# Side-chain replacements in a nanobody against a DUF7768 domain-containing protein

The target is a DUF7768 domain-containing protein, or possibly one domain of it: MGINKYNSEGYYDPTTYEALSNIEKEEKAARRVYRPLVYICSPYAGDVERNVNMARLYSRFAVRNTCIPLAPHLLFPQFMDDGIPAERELVLFMGMVLLTKCEQVWVFGSVISSGMRAEIEKAEKKNIPVRYFTEELEETPCVN

The starting binder is a nanobody, numbered sequentially along the chain like the target: EVQLVESGGGLVQAGGSLRLSCVASGITLEKHVTAWYRQPPGNERDWVATIALDDIIYADSVKGRFTVSRDNAKNTLYLQMNSLEPEDTATYYCWDNRGDIWGQGTLVTVSS

Predicted complex (target, then binder):
């Protein structure tokens, strides 16, 4: 999309040209820093402390790879109680909604919990690319 | 055979510093997710910090006071502990995620 440096009357208009050129530059800069939103699919239940620490590491890995990580299991436990069945059900629903907004799903680890399997199946149904990584942050075709 | 050997523990006054080392054999630490844990006397092990490639995360209780680093040439993981508090008294362990291997631990005692 080109910027016309002449006004509608054919005269050079440097003030208008400069303003429009700055807008185009800002738009290009925004595109150059684009980071796809990726869903972090990893264990939570069981050894919660370890799983949370690993999810933080996976999220930093996504940032380092020019992505915006979305890890609902790092967010929702701060204000939702997994021990209350209605809240657990709502958290699972909200997590699925967030997953459908992501461009990719990144699955970490060799053990796929039932919750992780449901997330993977949702991504596949929605044609959202699924990528697999080991806990050592190495991409793999499939761990199972 | 994979082995992790911690050293550098000892007695230190509150506000002091210690540097722990974990020498690994049988694995290349640079390629592994590794961590420091600690076990206070009579309590369960607590996570301290994890390092993978160039990324490090810390427990909130030690953030800003403890620093993890790795010397790839010596295959050694370090834990620099500054501004030590009596609550930091524990046996410190290094841990390899892939093999689920623990070292024997090194005792740190922080006196008030």
């Amino acid at each position: 999309m080109g910027i016309n440096k002449y006004n509608s009357e054919g005269y050079y208009d440097p003030t208008t040209y400069e303003a429009l050129s700055n807008i185009e530059k800002e738009e290009k800069a925004a595109r150059r820093v684009y980071r796809p939103l990726v869903y972090i699919c990893s264990p939570y239940a069981g050894d919660v402390e370890r799983n949370v620490n690993m999810a933080r590491l996976y999220s930093r890995f996504a940032v380092r790879n020019t992505c915006i990580p979305l890890a609902p299991h790092l967010l929702f436990p701060q204000f939702m109680d997994d021990g209350i069945p209605a809240e657990r059900e709502l958290v699972l629903f909200m997590g699925m909604v967030l997953l459908t907004k992501c461009e990719q799903v990144w699955v970490f680890g060799s053990v796929i919990s039932s919750g992780m399997r449901a997330e993977i199946e949702k991504a596949e149904k929605k044609n959202i690319p699924v990528r697999y990584f080991t806990e050592e942050l190495e991409e793999t075709p499939c761990v199972n | 055979e994979v082995q992790l050997v911690e050293s550098g523990g000892g007695l230190v006054q509150a506000g002091g510093s210690l540097r722990l080392s974990c020498v690994a054999s049988g694995i290349t630490l640079e390629k592994h997710v590794t961590a420091w844990y600690r076990q206070p006397p009579g309590n369960e092990r607590d996570w301290v910090a994890t390092i993978a490639l160039d990324d490090i995360i810390y427990a909130d209780s030690v953030k800003g006071r403890f620093t993890v680093s790795r010397d790839n040439a010596k295959n050694t993981l370090y834990l620099q502990m500054n501004s030590l508090e009596p609550e930091d008294t524990a046996t410190y362990y290094c841990w390899d995620n892939r093999g689920d291997i623990w070292g024997q631990g090194t005792l740190v005692t922080v006196s008030s």

Every structure and effect described here comes from computer prediction, not from measurement.

## CDR2 and CDR3

Problem. What does the replacement I57T, in the binder's CDR2, do to the starting design?

Solution. Computed binding goes down sharply. The binder's I57 lies against N53, R56 and L57 on a target helix, whereas the threonine variant cannot be placed on the target with confidence. Threonine keeps isoleucine's branch near the backbone but is shorter and carries a hydroxyl group. It is probably a poor cover for a leucine and the nonpolar stem of an arginine. The starting design remains the best design so far.

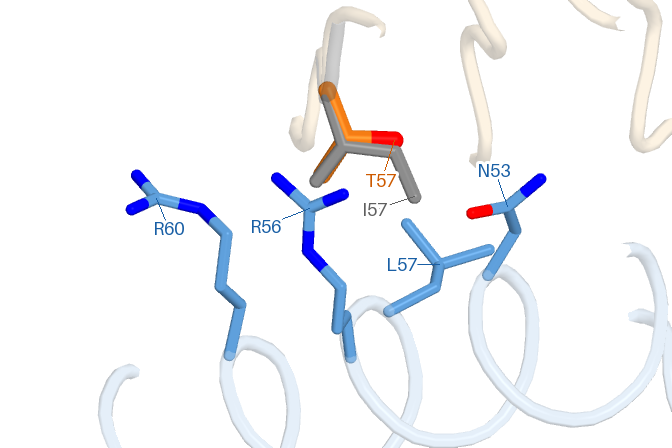
I57T laid onto the earlier design's pose, with the old side chain gray, the new one orange, and target residues N53, R56, L57 and R60 blue. Here and below, any dashes link polar atoms that lie close in one sampled model; a bond that most other predictions lack is treated as absent in the text.

Problem. How does the binder fare with L53D, which puts an acid into CDR2?

Solution. This replacement is expected to hurt. The binder's L53 only grazes the target's L137, and with aspartate the docking becomes uncertain. So little packing is at stake that charge is the likelier cause: target L137 sits in a loop with E135, E136 and E138, which would repel another carboxylate. The binder keeps L53.

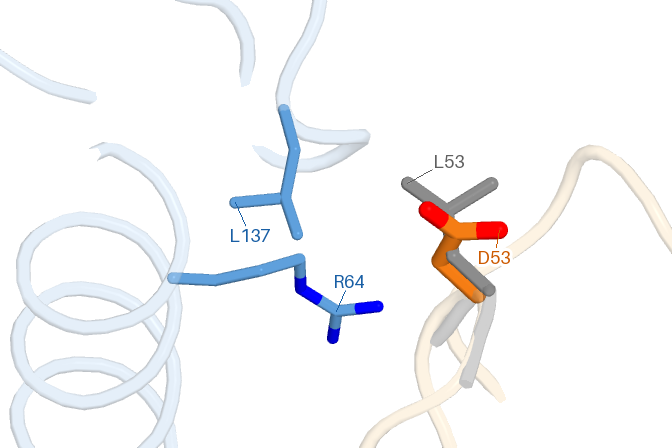
L53D, shown with target residues R64 and L137.

Problem. In the binder's CDR3, R98N exchanges a long, positive side chain for a short, neutral one. What follows?

Solution. There is a large drop in computed binding. The binder's R98 rests against the target's E136, hydrogen-bonds to it through a backbone atom, and forms a salt bridge with target E138. The asparagine variant has no dependable placement. Asparagine can make hydrogen bonds, but it lacks the charge and reach that appear to hold CDR3 against this acidic loop. R98 stays.

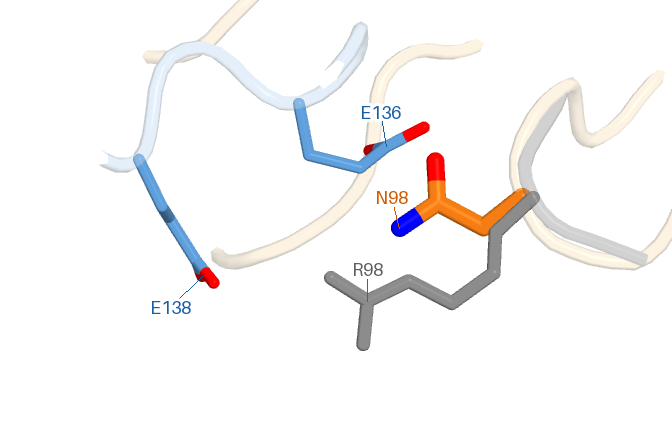
R98N laid onto the earlier design's pose, with target residues E136 and E138.

Problem. What happens with I57V, which shortens the binder's CDR2 isoleucine by a single carbon?

Solution. Computed binding goes down, though less than with threonine. The packing of the binder's I57 on target N53, R56 and L57 again gives way to an uncertain complex. Valine is about the size of threonine but wholly nonpolar, so the two variants together suggest that both length and hydrophobic character matter here. The starting design is still the best design so far.

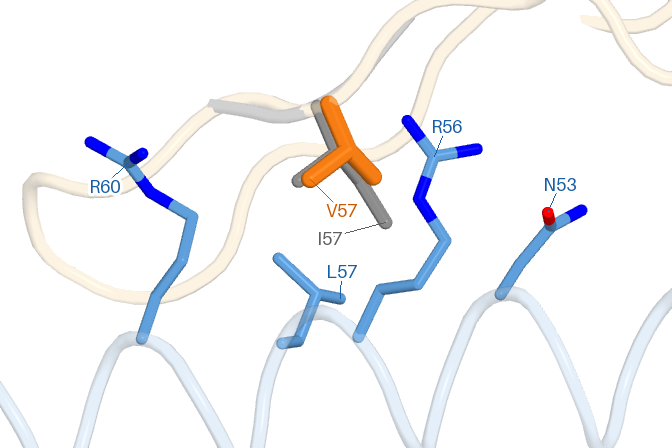
I57V beside target residues N53, R56, L57 and R60.

Problem. What is the effect of N97Y, which brings an aromatic ring into the binder's CDR3?

Solution. It is expected to hurt a great deal. The binder's N97 makes hydrogen bonds to the target's R50, E135 and E136, linking the helix and the acidic loop. With tyrosine, no reliable binding arrangement emerges. A compact amide can donate and accept hydrogen bonds at close range, while tyrosine holds its hydroxyl at the far end of a bulky ring and probably cannot fit among the same partners. N97 is retained.

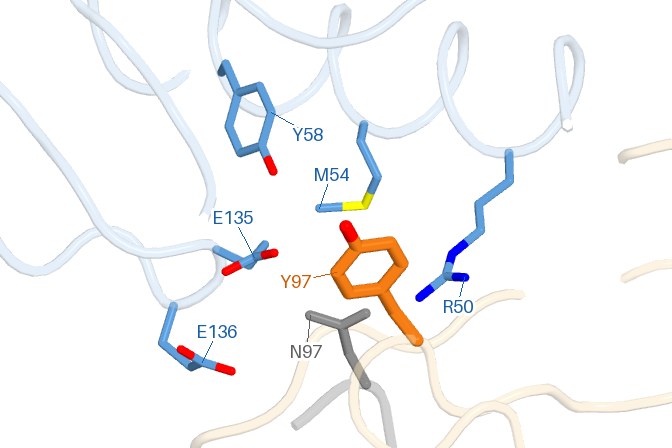
N97Y, with target residues R50, M54, Y58, E135 and E136.

## Around the target's acidic loop

Problem. The replacement L53R places a basic side chain in the binder's CDR2. How does it compare with the starting design?

Solution. Computed binding goes up by a wide margin. Where leucine only brushed the target's L137, the binder's R53 lies against target E138 and forms a salt bridge with it. Nearby, binder A52 gains packing on target L137, and binder R98 gains a salt bridge with target E136. There are losses too: binder V33 and N97 give up their hydrogen bonds to target E136, and binder D55 loses its salt bridge with target R60.

The opposite outcomes for aspartate and arginine suggest that this position responds to the loop's negative charge. The L53R variant becomes the best design so far.

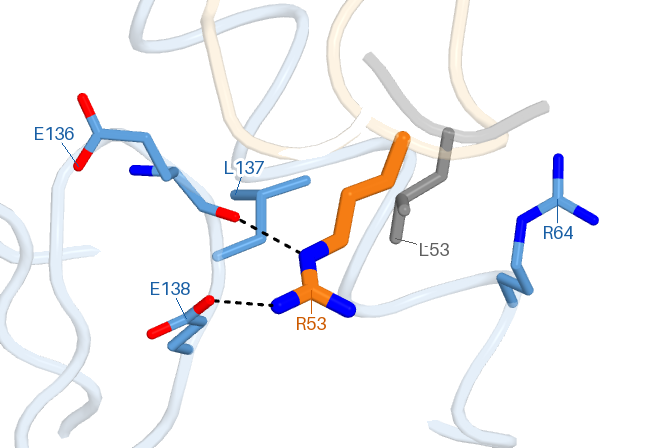
L53R, with target residues R64, E136, L137 and E138.

Problem. With R53 in place, what does H32R in the binder's CDR1 do?

Solution. H32R is expected to help. Both histidine and arginine make only marginal contact with the target's E136, so the contacts do not explain the gain. One possibility is attraction at a distance, since arginine is reliably positive while histidine is mostly neutral at physiological pH. The best design so far now carries both R32 and R53.

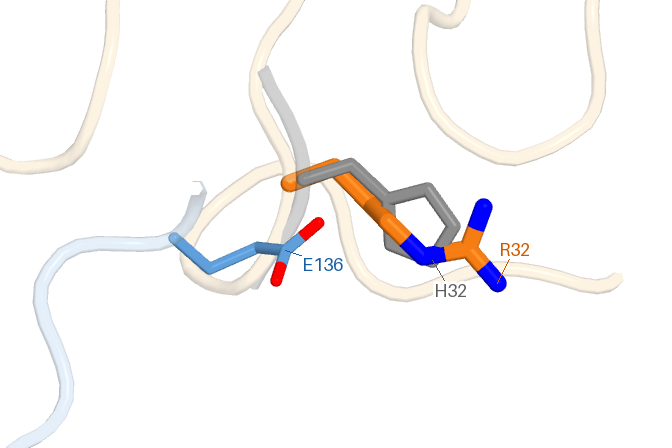
H32R near target residue E136.

Problem. How does the design respond to A52P in the binder's CDR2?

Solution. Computed binding goes down steeply. The binder's A52 nestles against the target's L57 and L137, where the helix meets the loop, but the proline variant finds no convincing position on the target. Proline adds bulk, restricts the backbone and removes an amide hydrogen. Crowding or a change in the shape of CDR2 could each account for the loss. A52 is kept.

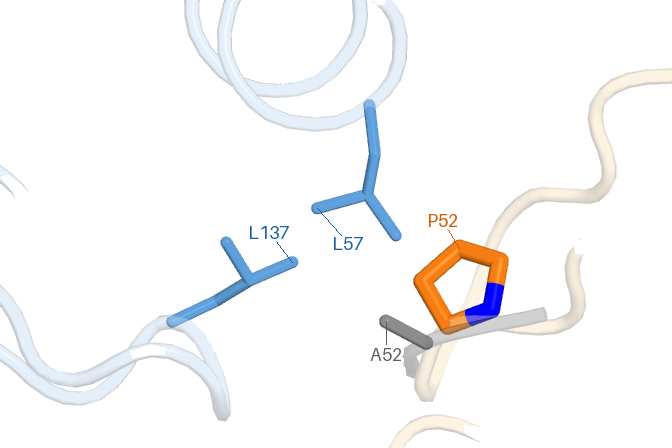
A52P, with target residues L57 and L137.

Problem. What comes of R32Y, which makes the binder's CDR1 arginine a tyrosine?

Solution. The replacement is expected to hurt badly. The binder's R32 is only just within reach of target E136, yet with tyrosine the whole complex becomes uncertain. That faint contact cannot explain so large an effect. Losing the positive charge may contribute, and the large ring may also disturb CDR1. The best design so far keeps R32.

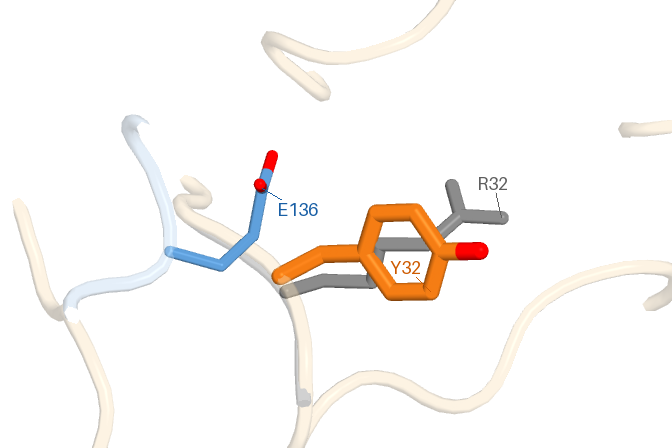
R32Y near target residue E136.

## The target's helical face and its border with the loop

Problem. Does Y58R, in the binder's CDR2, alter the prediction?

Solution. Computed binding stays about the same. The binder's residue 58 makes a backbone hydrogen bond to the target's R56 whether it is tyrosine or arginine. Its side chain seems to have little part in the interface, which would explain why such different residues perform alike. Added positive charge is evidently not a benefit everywhere, and the binder keeps Y58.

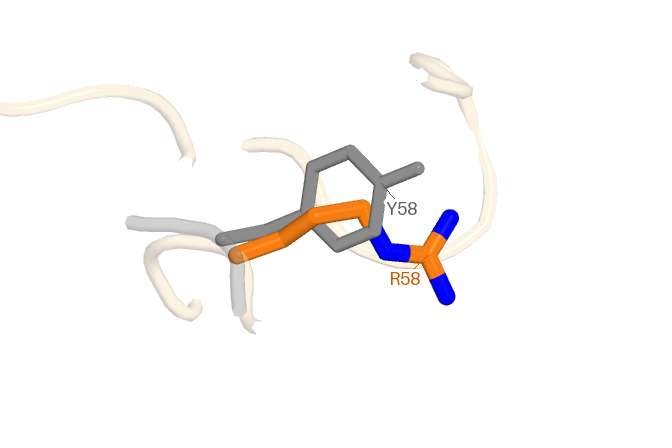
Y58R, with no target residue close enough to be drawn.

Problem. V33L lengthens a nonpolar side chain in the binder's CDR1. What is the result?

Solution. Computed binding goes up. The binder's V33 packs against the target's M54 and E136, while L33 keeps only the contact with M54. Elsewhere, binder D55 gains packing on target L137, and binder A52 loses its contact with target L57.

These exchanges offer no clear explanation. Leucine may simply fit the flexible, nonpolar methionine better and let CDR2 settle differently. V33L joins H32R and L53R in the best design so far.

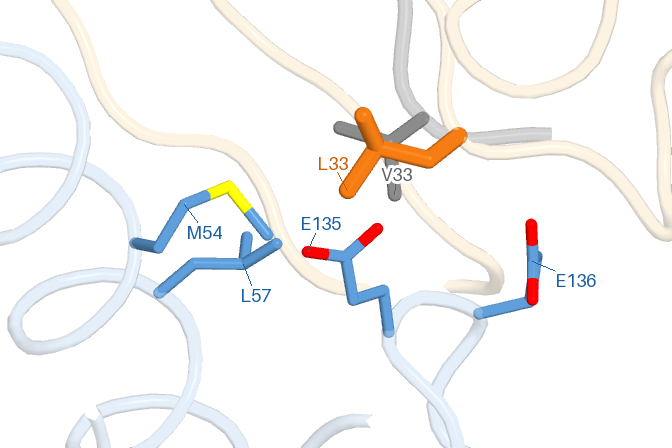
V33L, with target residues M54, L57, E135 and E136.

Problem. What does A52M, a longer and more flexible side chain in the binder's CDR2, do to this design?

Solution. It is expected to hurt severely. The binder's A52 now packs against target L137, and with methionine the binder's placement is no longer trustworthy. Methionine suits leucine chemically and leaves the backbone free, unlike proline, so a shortage of room is the more likely problem. Alanine stays.

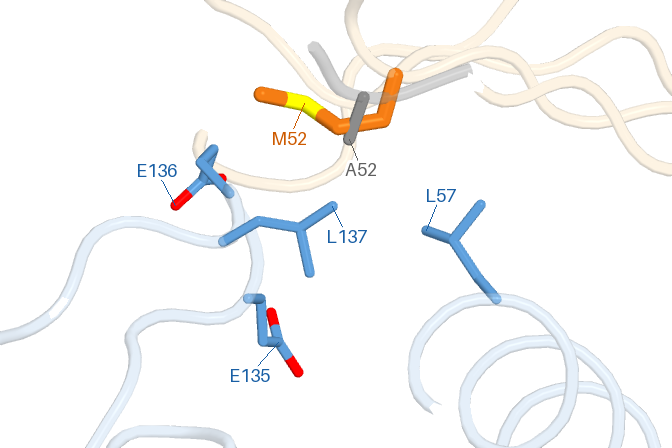
A52M, with target residues L57, E135, E136 and L137.

Problem. How does the large ring system of I57W fare in the binder's CDR2?

Solution. A large fall in computed binding follows. In the best design so far, the binder's I57 is seated among the target's N53, R56, L57 and R60, whereas the tryptophan variant has no well-defined docking. Smaller residues also did worse here, so the site appears to select for shape as well as nonpolar surface. A broad, rigid ring probably cannot settle where isoleucine does, and I57 is retained.

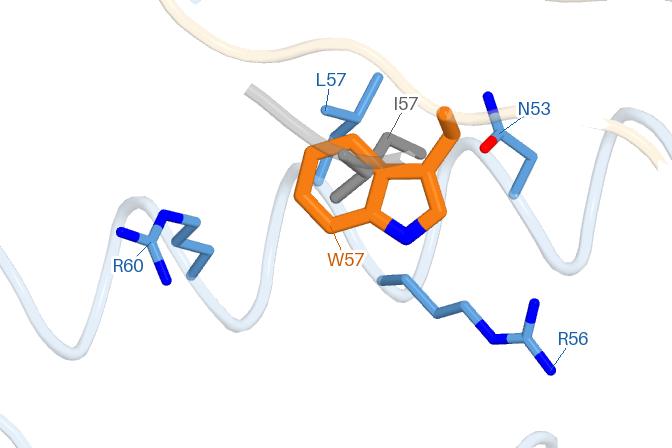
I57W among target residues N53, R56, L57 and R60.

Problem. D55Q trades an acid in the binder's CDR2 for a longer, neutral amide. What is the effect?

Solution. Computed binding goes down. The binder's D55 packs against the target's F61, R64 and L137 and forms a salt bridge with R64. Glutamine keeps the contacts with F61 and L137 and reaches target L57 and R60, but loses R64 altogether. Binder L33 also picks up a contact with target E135.

The added packing apparently does not make up for the lost charge pair on this arginine-rich stretch of helix. D55 remains.

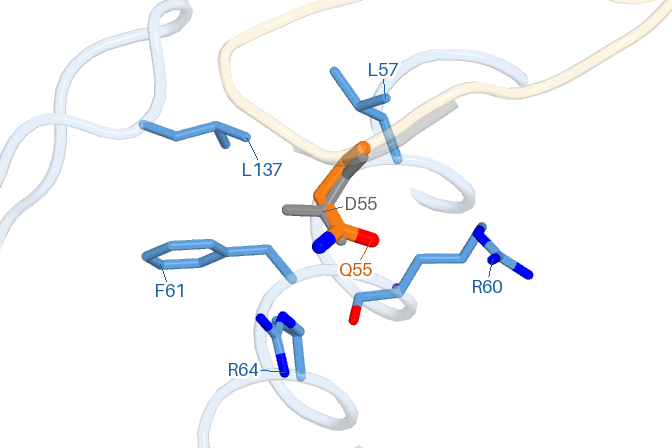
D55Q, with target residues L57, R60, F61, R64 and L137.

Problem. What happens when A52I puts a branched, nonpolar side chain into the binder's CDR2?

Solution. This replacement is expected to hurt greatly. The binder's I52 packs on the target's L57 and E136 instead of L137, and binder L33 gains a contact with target E135. However, binder D54 loses both its packing and its salt bridge with target R64, and binder D55 no longer touches target F61.

The larger side chain seems to act as a wedge, shifting the neighboring aspartates from their places on the helix. This fits the results for proline and methionine, and A52 is kept.

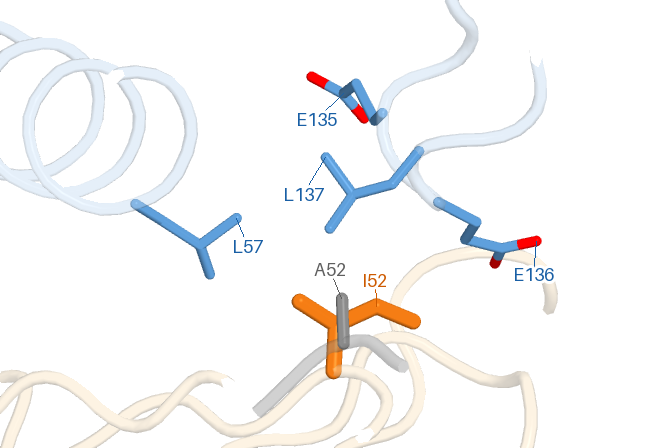
A52I, with target residues L57, E135, E136 and L137.

Problem. How does L33F, an aromatic replacement in the binder's CDR1, compare with the best design so far?

Solution. Computed binding goes down markedly. The binder's L33 rests on the target's M54, while the phenylalanine variant cannot be docked with any certainty. Aromatic rings often pair well with methionine, so the difficulty is probably one of space. The site seems to accept the step from valine to leucine but not a larger, flat ring. L33 stays.

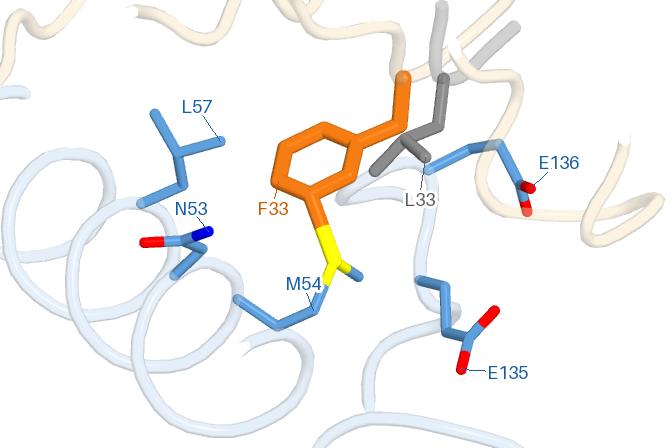
L33F, with target residues N53, M54, L57, E135 and E136.

## What the target wants from a binder

The best design overall carries H32R, V33L and L53R. Its computed binding is far above that of the starting design, and its interface is predicted with confidence.

Its sequence is: EVQLVESGGGLVQAGGSLRLSCVASGITLEKRLTAWYRQPPGNERDWVATIARDDIIYADSVKGRFTVSRDNAKNTLYLQMNSLEPEDTATYYCWDNRGDIWGQGTLVTVSS

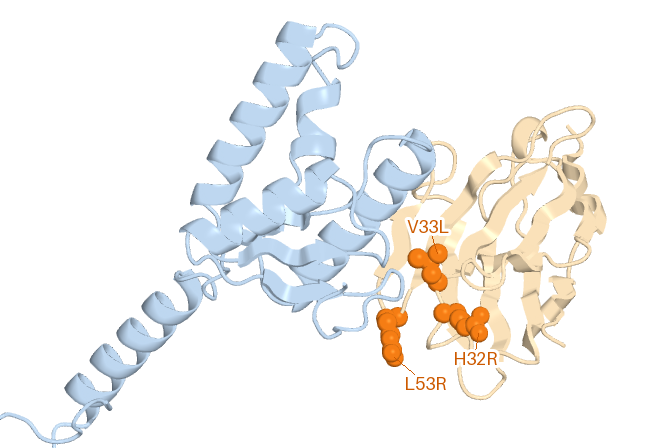
The whole final complex, with the target pale blue, the binder pale orange, and the side chains that differ from the start as orange spheres.

Along the target's helix, the predictions favor closely fitted aliphatic side chains: isoleucine at binder position 57, against target N53, R56, L57 and R60, and leucine at binder position 33, against target M54. Smaller and aromatic alternatives do worse at both. Binder position 52, beside target L137, favors alanine over every larger residue tried. The binder's framework W47 also packs on target N53, though it is never varied.

Charge is favored where it complements the local surface. The binder's D54 and D55 pair with target R64, and the result for D55Q supports keeping an acid at 55. Toward the acidic loop, the predictions favor arginine at binder positions 32, 53 and 98. In the final complex, binder R98 pairs with target E136, while binder R53 packs on target L137 without its earlier bridge to E138, so its benefit may reflect general attraction to the loop. The binder's compact N97 hydrogen-bonds to target R50 and E135, and binder position 58 appears to contribute through its backbone.

The predictions argue against an acid at binder position 53, removing the charge at 55 or 98, adding bulk at 52, and placing large aromatic rings at 32, 33, 57 or 97.